A binder for this site on a HEPN domain-containing protein from unclassified Acidobacteriota faced a mixed chemical problem. The surface was mostly helical, with alanine, leucine, proline and aromatic rings set among glutamines and charges of both signs. The greasy patches had to be covered without leaving their polar neighbours short of partners.

Every structure and binding effect here was inferred by computation, and none was observed in an experiment.

The target sequence: MSPKLEIAKRRIQRAHDTLKEGDLLIAARHWRGALNRVYYAAFYAARALLATQDLDAGRHSGVIALFQQHFVKTGIVPANVAKALPYAFEARQTSDYADVAEPGEEEVNALQMSVRAFVAACARFVEQQIVEEK

The starting design, a 64-residue minibinder: MTRKEILEQIEDRLFDLMQEALVDGDKESRRLGGGDADAAMDRAEAKYDSLVKERRAVKRLIAQ

In silico complex, binder last:
């Protein structure tokens, strides 16, 4: 397996592990922390797909931009599933402002569901790339 | 088309413009390089943040 696909596979595993951390925080009703973990799960999954194309960025916004350009505009990841990434990015940015109410259970649970689907779609793409490489 | 449906279309377009701002900024940043690359992304993020505020205002109208 090529080095880029090894990196991609490790990032998918990290995304899954990060979702499990989010689950624990949700069970403990730590909504801001859970939202943070849910975002990072989406972020690691996006970086897994970028790794399959030897792409990276130094900013979170750059990761989102590259993902939109290379995986969403191209149709590789359906737009309705892919929206989880920019939604999670916005939610994390908003929750960090001191004058904004903390995220609630409904918002966190909805975002987790969307990000879980996104991570699964990214994982399927990485597995397909591994199969095609042989 | 209902008022709510029109506002929802505007909200969706603002979301797309937010993503376009980041994509355009990233492309400009890679074209410029160096310190100018950081400035290009800073401008893109400022535009993104402005669009976030506009979209939030539209969401409030939908909630009425």
């Amino acid at each position: 397996m090529s080095p880029k696909l090894e990196i991609a596979k490790r990032r998918i595993q990290r995304a899954h592990d990060t979702l499990k951390e989010g689950d624990l925080l949700i069970a403990a009703r730590h909504w801001r922390g859970a939202l943070n973990r849910v975002y990072y799960a989406a972020f690691y999954a996006a970086r897994a797909l970028l790794a399959t194309q030897d792409l990276d960025a130094g900013r979170h916004s750059g990761v989102i931009a590259l993902f939109q350009q290379h995986f969403v505009k191209t149709g590789i990841v359906p737009a309705n599933v892919a929206k989880a990434l920019p939604y999670a990015f916005e939610a994390r940015q908003t929750s960090d402002y001191a004058d904004v109410a903390e995220p609630g259970e409904e918002e966190v649970n909805a975002l987790q569901m969307s990000v879980r689907a996104f991570v699964a779609a990214c994982a399927r793409f990485v597995e397909q790339q591994i199969v095609e490489e042989k | 088309m209902t008022r709510k449906e029109i506002l929802e279309q505007i909200e969706d377009r603002l979301f797309d413009l937010m993503q376009e701002a980041l994509v355009d900024g990233d492309k400009e940043s890679r074209r410029l390089g160096g310190g100018d690359a950081d400035a290009a992304m800073d401008r893109a993020e400022a535009k993104y943040d402005s669009l976030v505020k506009e979209r939030r205002a539209v969401k409030r109208l939908i909630a009425q």

The binder met the target with two helices, the first carrying the contacts from Phe15 to Arg30, the second those from Asp38 to Arg56. Each step mutated the incumbent, the best design so far. Residues are the binder's unless marked as the target's.

## Step 1: M18D/K27R/D38S

Met18 grazed target Glu90, Lys27 lay against target Gln69, and Asp38 held target Arg59 by a salt bridge and a backbone hydrogen bond. Predicted affinity for the variant fell sharply. No reliable bound arrangement emerged. Removing one acid from beside an arginine and adding another near a glutamate could both have hurt.

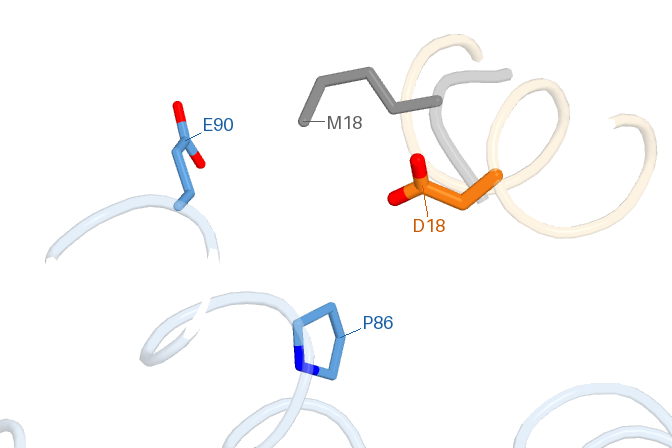
M18D near target Pro86 and Glu90, laid onto the earlier pose, with the old side chain gray, the new orange and target residues blue. Throughout, dashed lines are the polar contacts of just the one model drawn; some don't hold up in repeat predictions, and the text doesn't count them.

## Step 2: R30D/Y48F

Arg30 hydrogen-bonded to the backbone of target Asp56 and touched target Leu66, while Tyr48 rested on target Phe89. Against this variant, the incumbent was predicted to be much the better binder. The complex could not be modelled convincingly, which left the charge reversal and the missing hydroxyl both under suspicion.

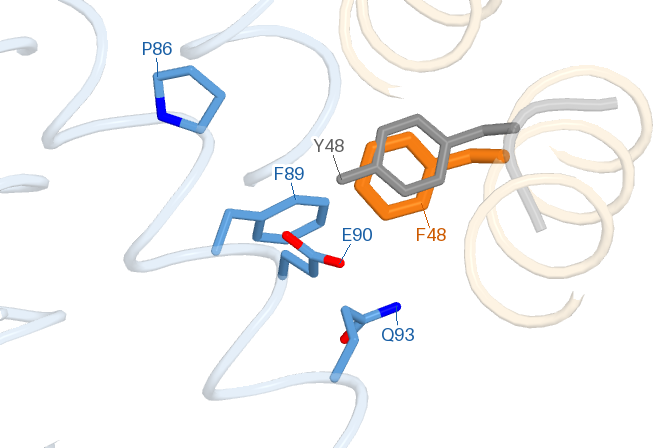
Y48F with target Pro86, Phe89, Glu90 and Gln93.

## Step 3: L22M/R30W/Y48L

Leu22, which covered target Ser61 and Ile64, changed together with Arg30 and Tyr48. The computed call was far worse. With no dependable placement, I could not separate the effects of three reshaped contacts.

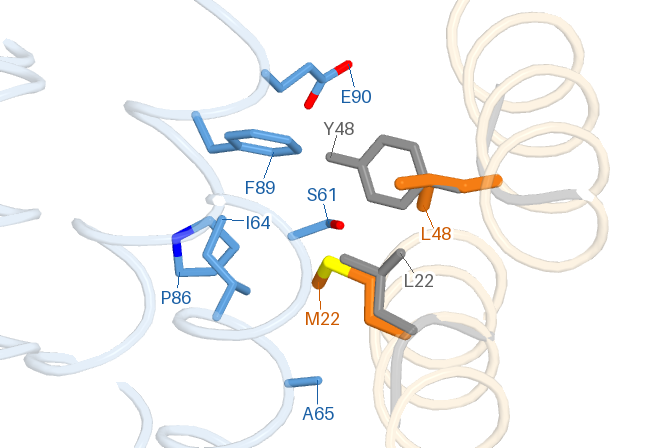
L22M/Y48L on the earlier pose, near target Ser61, Ile64 and Phe89.

## Step 4: R30A

This mutation alone trimmed away the side chain that reached target Asp56 and Leu66. The predicted strength of binding shrank drastically. The binder no longer docked convincingly, suggesting that it needed arginine's reach, charge or hydrogen-bond donors. Losing Arg30 might also have accounted for the previous two steps.

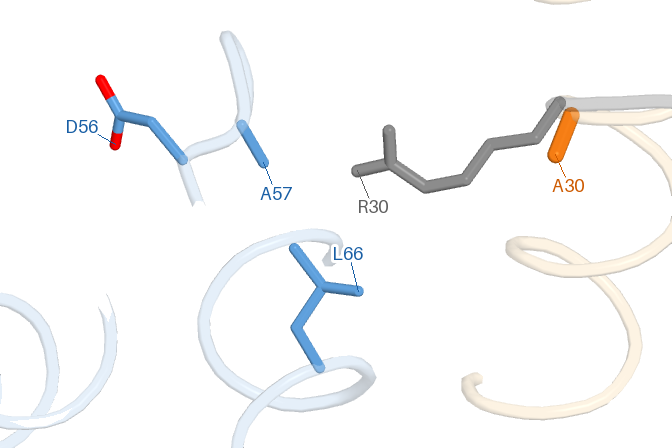
R30A with target Asp56, Ala57 and Leu66.

## Step 5: F15H

Phe15 lay across target Lys83, Pro86 and Tyr87. Predicted affinity for the histidine variant dropped steeply, and its position on the target became uncertain. Proline and tyrosine offer good surfaces for an aromatic ring, and the smaller, more polar imidazole probably covered them poorly.

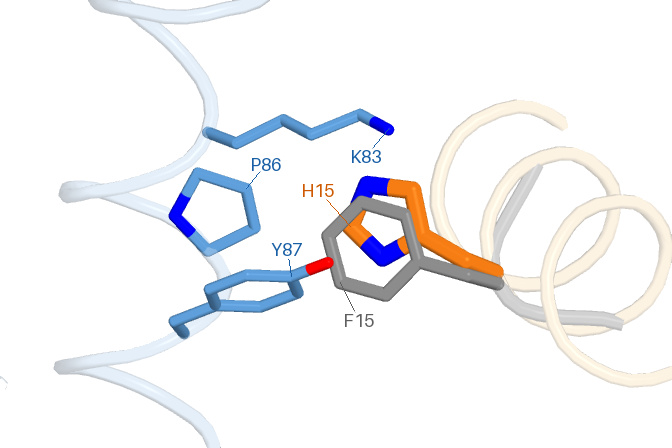
F15H with target Lys83, Pro86 and Tyr87.

## Step 6: R30M/M41Q/E45I

Besides Arg30, this step replaced Met41, which leaned on target Arg59 and Ser61, and Glu45, which salt-bridged the former and hydrogen-bonded the latter. The incumbent remained far ahead in predicted binding. No trustworthy complex resulted. Isoleucine could supply neither of Glu45's polar bonds, though the loss of Arg30 might have been enough.

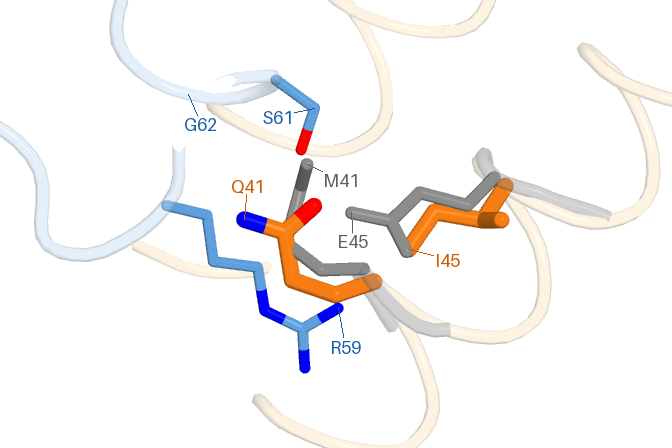
M41Q/E45I on the earlier pose, near target Arg59, Ser61 and Gly62.

## Step 7: R30D

Aspartate now took Arg30's place by target Asp56 and Leu66, with nothing else changed. The prediction came out far worse, without a credible docking. A short acid cannot donate arginine's hydrogen bond and might repel target Asp56. Since this mutation sufficed alone, step 2 said little about Y48F.

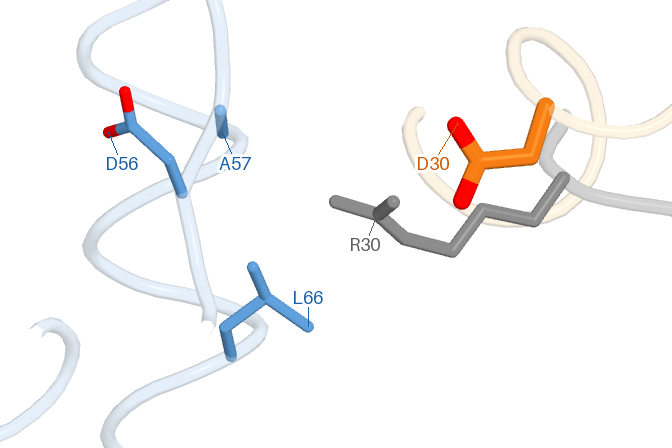
R30D with target Asp56, Ala57 and Leu66.

## Step 8: F15Y/M41F/E45Y

Phe15 gained a hydroxyl by target Pro86 and Tyr87, and rings replaced Met41 and Glu45 beside target Arg59 and Ser61. Modelled binding weakened greatly, and no arrangement was convincing. The two new rings may have crowded that patch, besides removing a salt bridge.

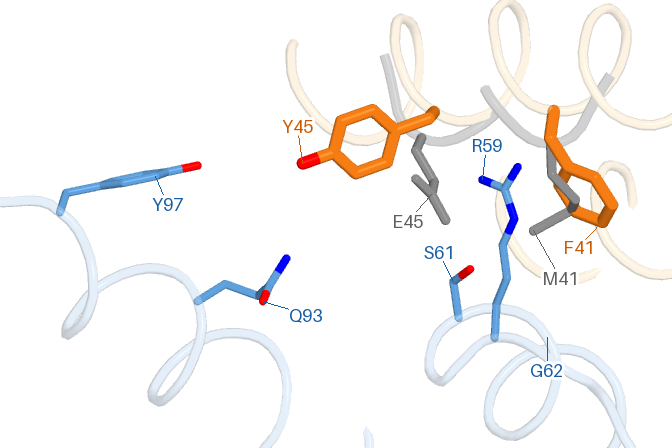
M41F/E45Y on the earlier pose, near target Arg59, Ser61 and Gln93.

## Step 9: L22A/K27Y

Leu22 had covered target Ser61 and Ile64, and Lys27 had touched target Gln69. Predicted affinity went down heavily. The binder found no dependable seat. Alanine plausibly left a gap over the isoleucine, although the bulky tyrosine could have contributed.

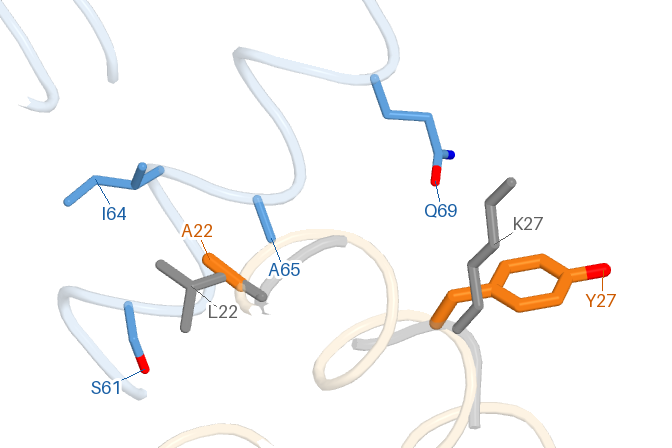
L22A/K27Y on the earlier pose, near target Ser61, Ile64, Ala65 and Gln69.

## Step 10: D38N/E45K

Asp38 and Glu45 both formed salt bridges with target Arg59. With one neutralized and the other reversed, the variant was expected to trail the incumbent badly. Its placement was unresolved, but putting a positive charge into the acidic cluster around an arginine was a likely cause.

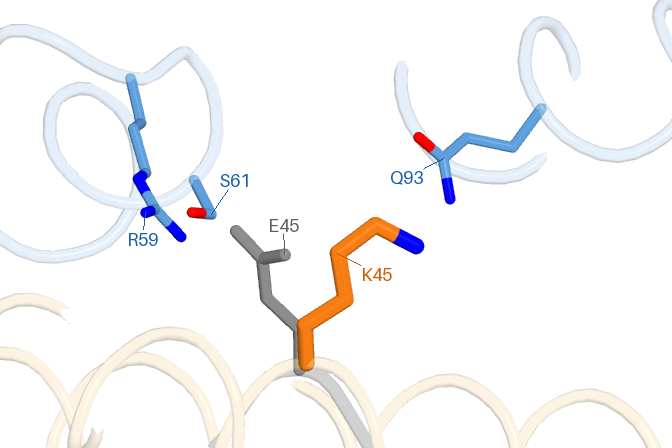
E45K with target Arg59, Ser61 and Gln93.

## Step 11: F15Y/K27Q/Y48R

Phe15 sat on target Lys83, Pro86 and Tyr87, Lys27 on target Gln69, and Tyr48 on target Phe89. The computed call was no real difference, so the incumbent stayed.

Tyr15 kept all three contacts, pointing suspicion for step 8 toward the other two mutations. Gln27 only brushed target Gln69. Arg48 still lay on target Phe89 and added a hydrogen bond to target Gln93, while Arg55 and Arg56 gained polar contacts. Gains and losses may have cancelled.

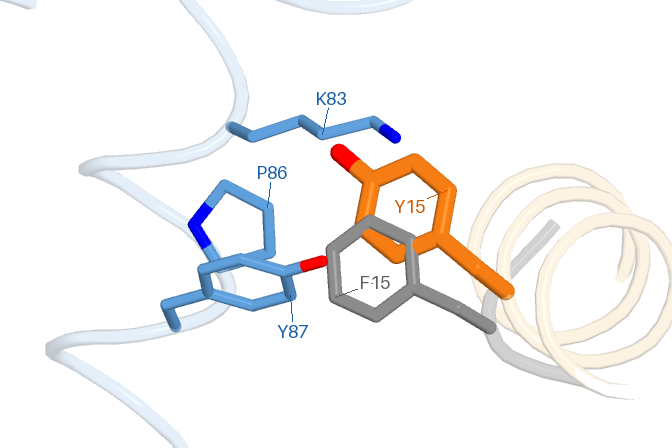
F15Y with target Lys83, Pro86 and Tyr87.

## Step 12: D26E/G33S/E54L

Asp26 rested against target Ala65 and Leu66. Gly33, in the loop, and Glu54, in the second helix, had no lasting target contact. The predicted strength of binding grew, and this variant became the incumbent.

Glu26, one methylene longer, kept both contacts and reached target Gln69 with a hydrogen bond. Arg30 left target Asp56 and Leu66 to bond to that glutamine too, so its original partners were apparently dispensable. Val23 also met the glutamine, while Lys27 came near the like charge of target Lys73. Ser33 and Leu54 stayed off the target. The new network was a plausible explanation, but no mutation was tested alone.

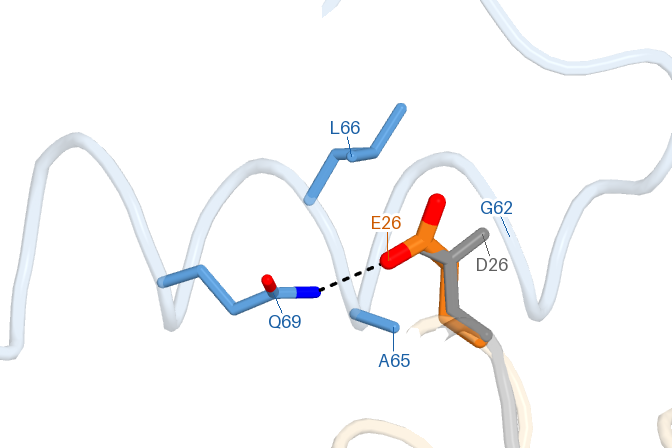
D26E with target Gly62, Ala65, Leu66 and Gln69.

## Step 13: R56K

Arg56 donated a hydrogen bond to target Thr94. Predicted affinity for the lysine variant stayed about the same, and the mutation was not kept. Lys56 made the same bond, so either long, basic donor seemed adequate.

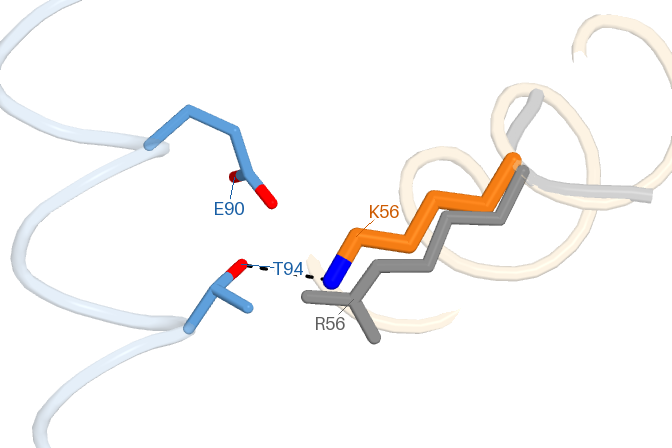
R56K with target Glu90 and Thr94.

## Step 14: E26Y/D38N

Glu26 touched target Ala65 and Leu66 and bonded to target Gln69, while Asp38 paired with target Arg59. The incumbent was predicted to outperform this variant by a wide margin.

Tyr26 spread over target Gly62, Ala65 and Leu66, but the links from positions 23, 26, 27 and 30 to target Gln69 vanished. Asn38 hydrogen-bonded to target Arg59 without the charge pairing. Extra covering apparently could not repay these losses.

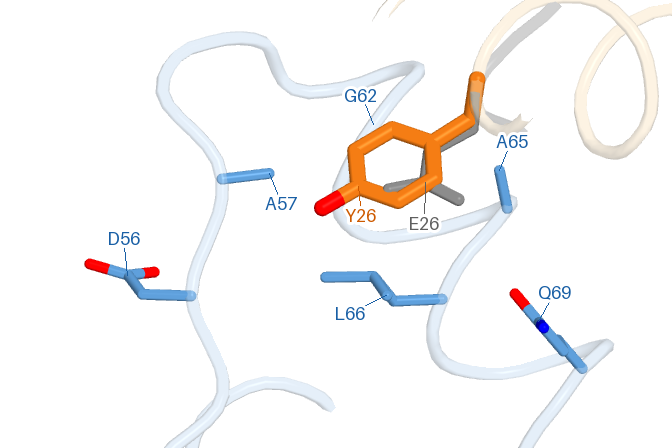
E26Y with target Gly62, Ala65, Leu66 and Gln69.

## Step 15: K27S/D42E

Lys27 lay on target Gln69, close to target Lys73, and Asp42 salt-bridged target Arg59. The computed call was worse.

Glu42 preserved the bridge. Ser27 removed the like-charge pairing but scarcely reached target Gln69, and Val23, Glu26 and Arg30 all lost that residue. The lysine's long chain may have supported this network, although D42E could not be cleared.

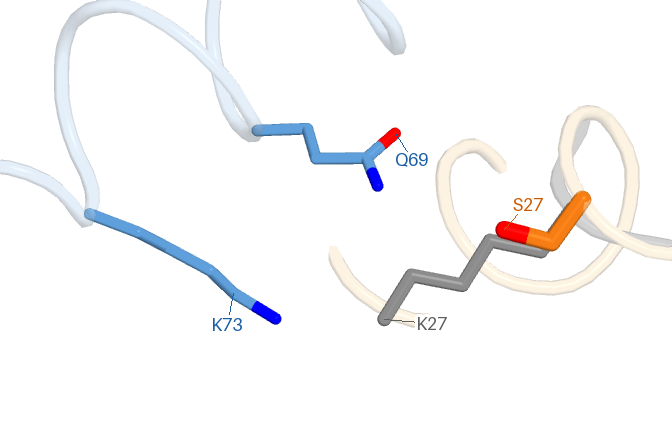
K27S with target Gln69 and Lys73.

## Step 16: V52L/K53R

In the second helix, Val52 only skimmed target Glu90, and Lys53 had no persistent partner. Modelled binding strengthened, and the pair was carried forward in a new incumbent.

Leu52 reached target Glu90, Gln93 and Tyr97, while Arg53 just grazed that tyrosine. Met18 settled on target Glu90 and Leu22 on target Phe89, though Arg56 lost its bond to target Thr94. Leucine probably filled space that valine could not, but the two mutations shared the credit.

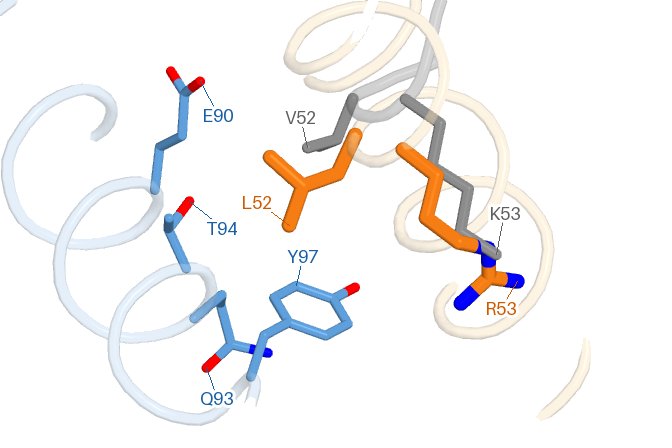
V52L/K53R with target Glu90, Gln93, Thr94 and Tyr97.

## Step 17: E45R/L52F

Glu45 bonded to target Arg59 and Ser61, and Leu52 fitted against target Glu90, Gln93 and Tyr97. Predicted affinity plunged.

Arg45 abandoned both partners for target Gln93. Phe52 added target Thr94 to its contacts, but Leu22 lost target Ile64 and Phe89. As in step 10, charge reversal beside target Arg59 was a likely culprit, though the larger ring might also have shifted the binder.

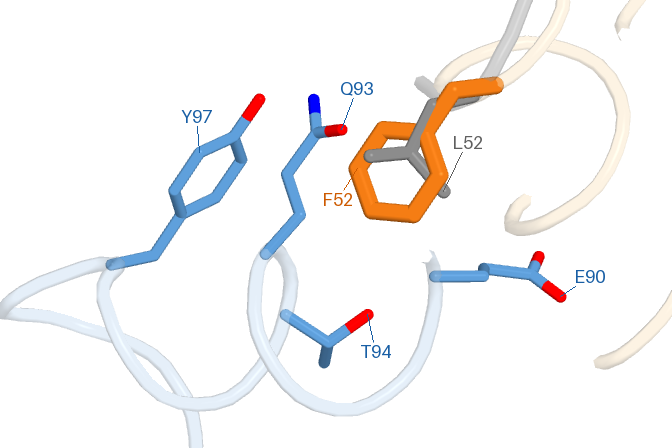
L52F with target Glu90, Gln93, Thr94 and Tyr97.

## Step 18: M18V/L52R

Met18 and Leu52 both touched target Glu90, with Leu52 also covering target Gln93 and Tyr97. The incumbent was expected to be the better binder.

Val18 fell out of steady contact. Arg52 kept target Glu90 and hydrogen-bonded to target Thr94, but gave up the other two partners. Leu22 lost target Phe89, and the binder's Lys59 lost a salt bridge to target Glu90. Looser packing probably outweighed the new bond.

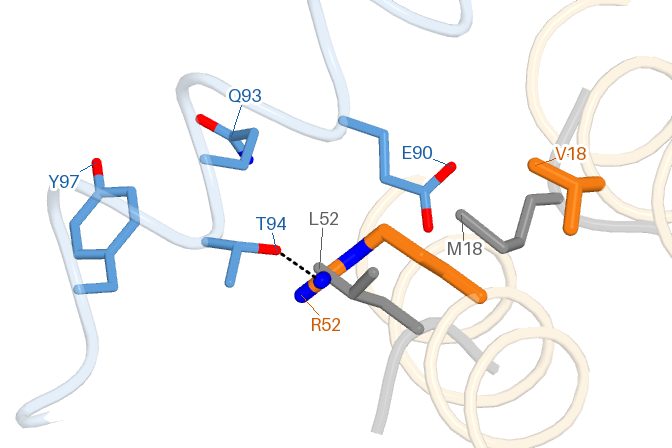
M18V/L52R with target Glu90, Gln93, Thr94 and Tyr97.

## Step 19: E11A

Glu11, in the first helix, made no sustained contact with the target. The computed call was better, and the variant became the incumbent.

Ala11 made none either. Phe15 gained target Glu90 and Arg53 settled on target Tyr97, while the binder's Lys59 lost its bridge to target Glu90. The contacts did not clearly explain the gain, which may have reflected alanine's preference for helices.

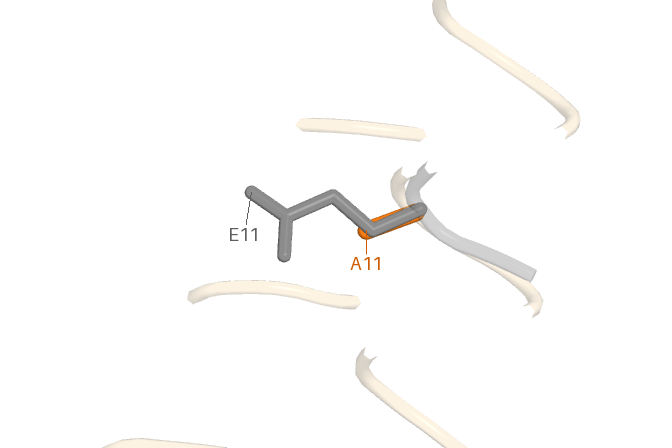
E11A, with no target residue near enough to draw.

## What the target asked for

The best design carried E11A/D26E/G33S/V52L/K53R/E54L. It was predicted to bind far better than the start, with a confidently modelled interface.

Its sequence: MTRKEILEQIADRLFDLMQEALVDGEKESRRLSGGDADAAMDRAEAKYDSLLRLRRAVKRLIAQ

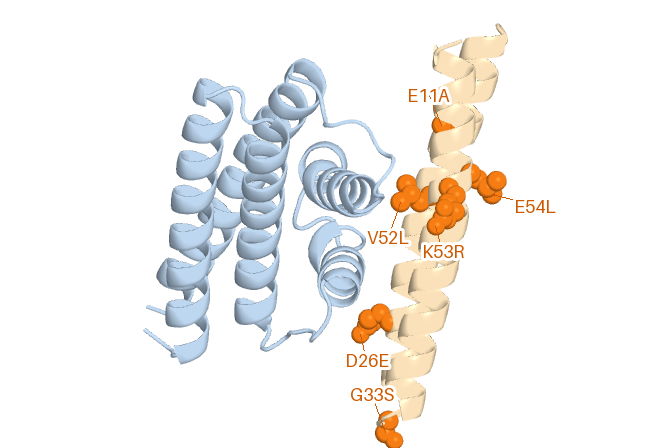
The final complex, with the target pale blue, the binder pale orange and side chains differing from the start as orange spheres.

Along the first helix, the predictions favored a six-membered aromatic ring at 15 over target Pro86 and Tyr87, methionine at 18 against target Glu90, and leucine at 22 over target Ile64 and Phe89. Around target Gln69 they favored Val23, glutamate at 26, a long chain at 27 and arginine at 30.

Along the second, they favored acids at 38, 42 and 45 around target Arg59, with Met41 alongside. Position 48 suited a large side chain on target Phe89, and 52 suited leucine against target Glu90 and Gln93. Arg55 paired with target Glu90, while Arg53 and Arg56 lay on target Tyr97.

The clearest predicted liabilities, each tested alone, were histidine at 15 and alanine or aspartate at 30. Combined mutations also argued against a positive charge at 45, a missing acid at 38, and trading snug packing or the bonds to target Gln69 for mere bulk.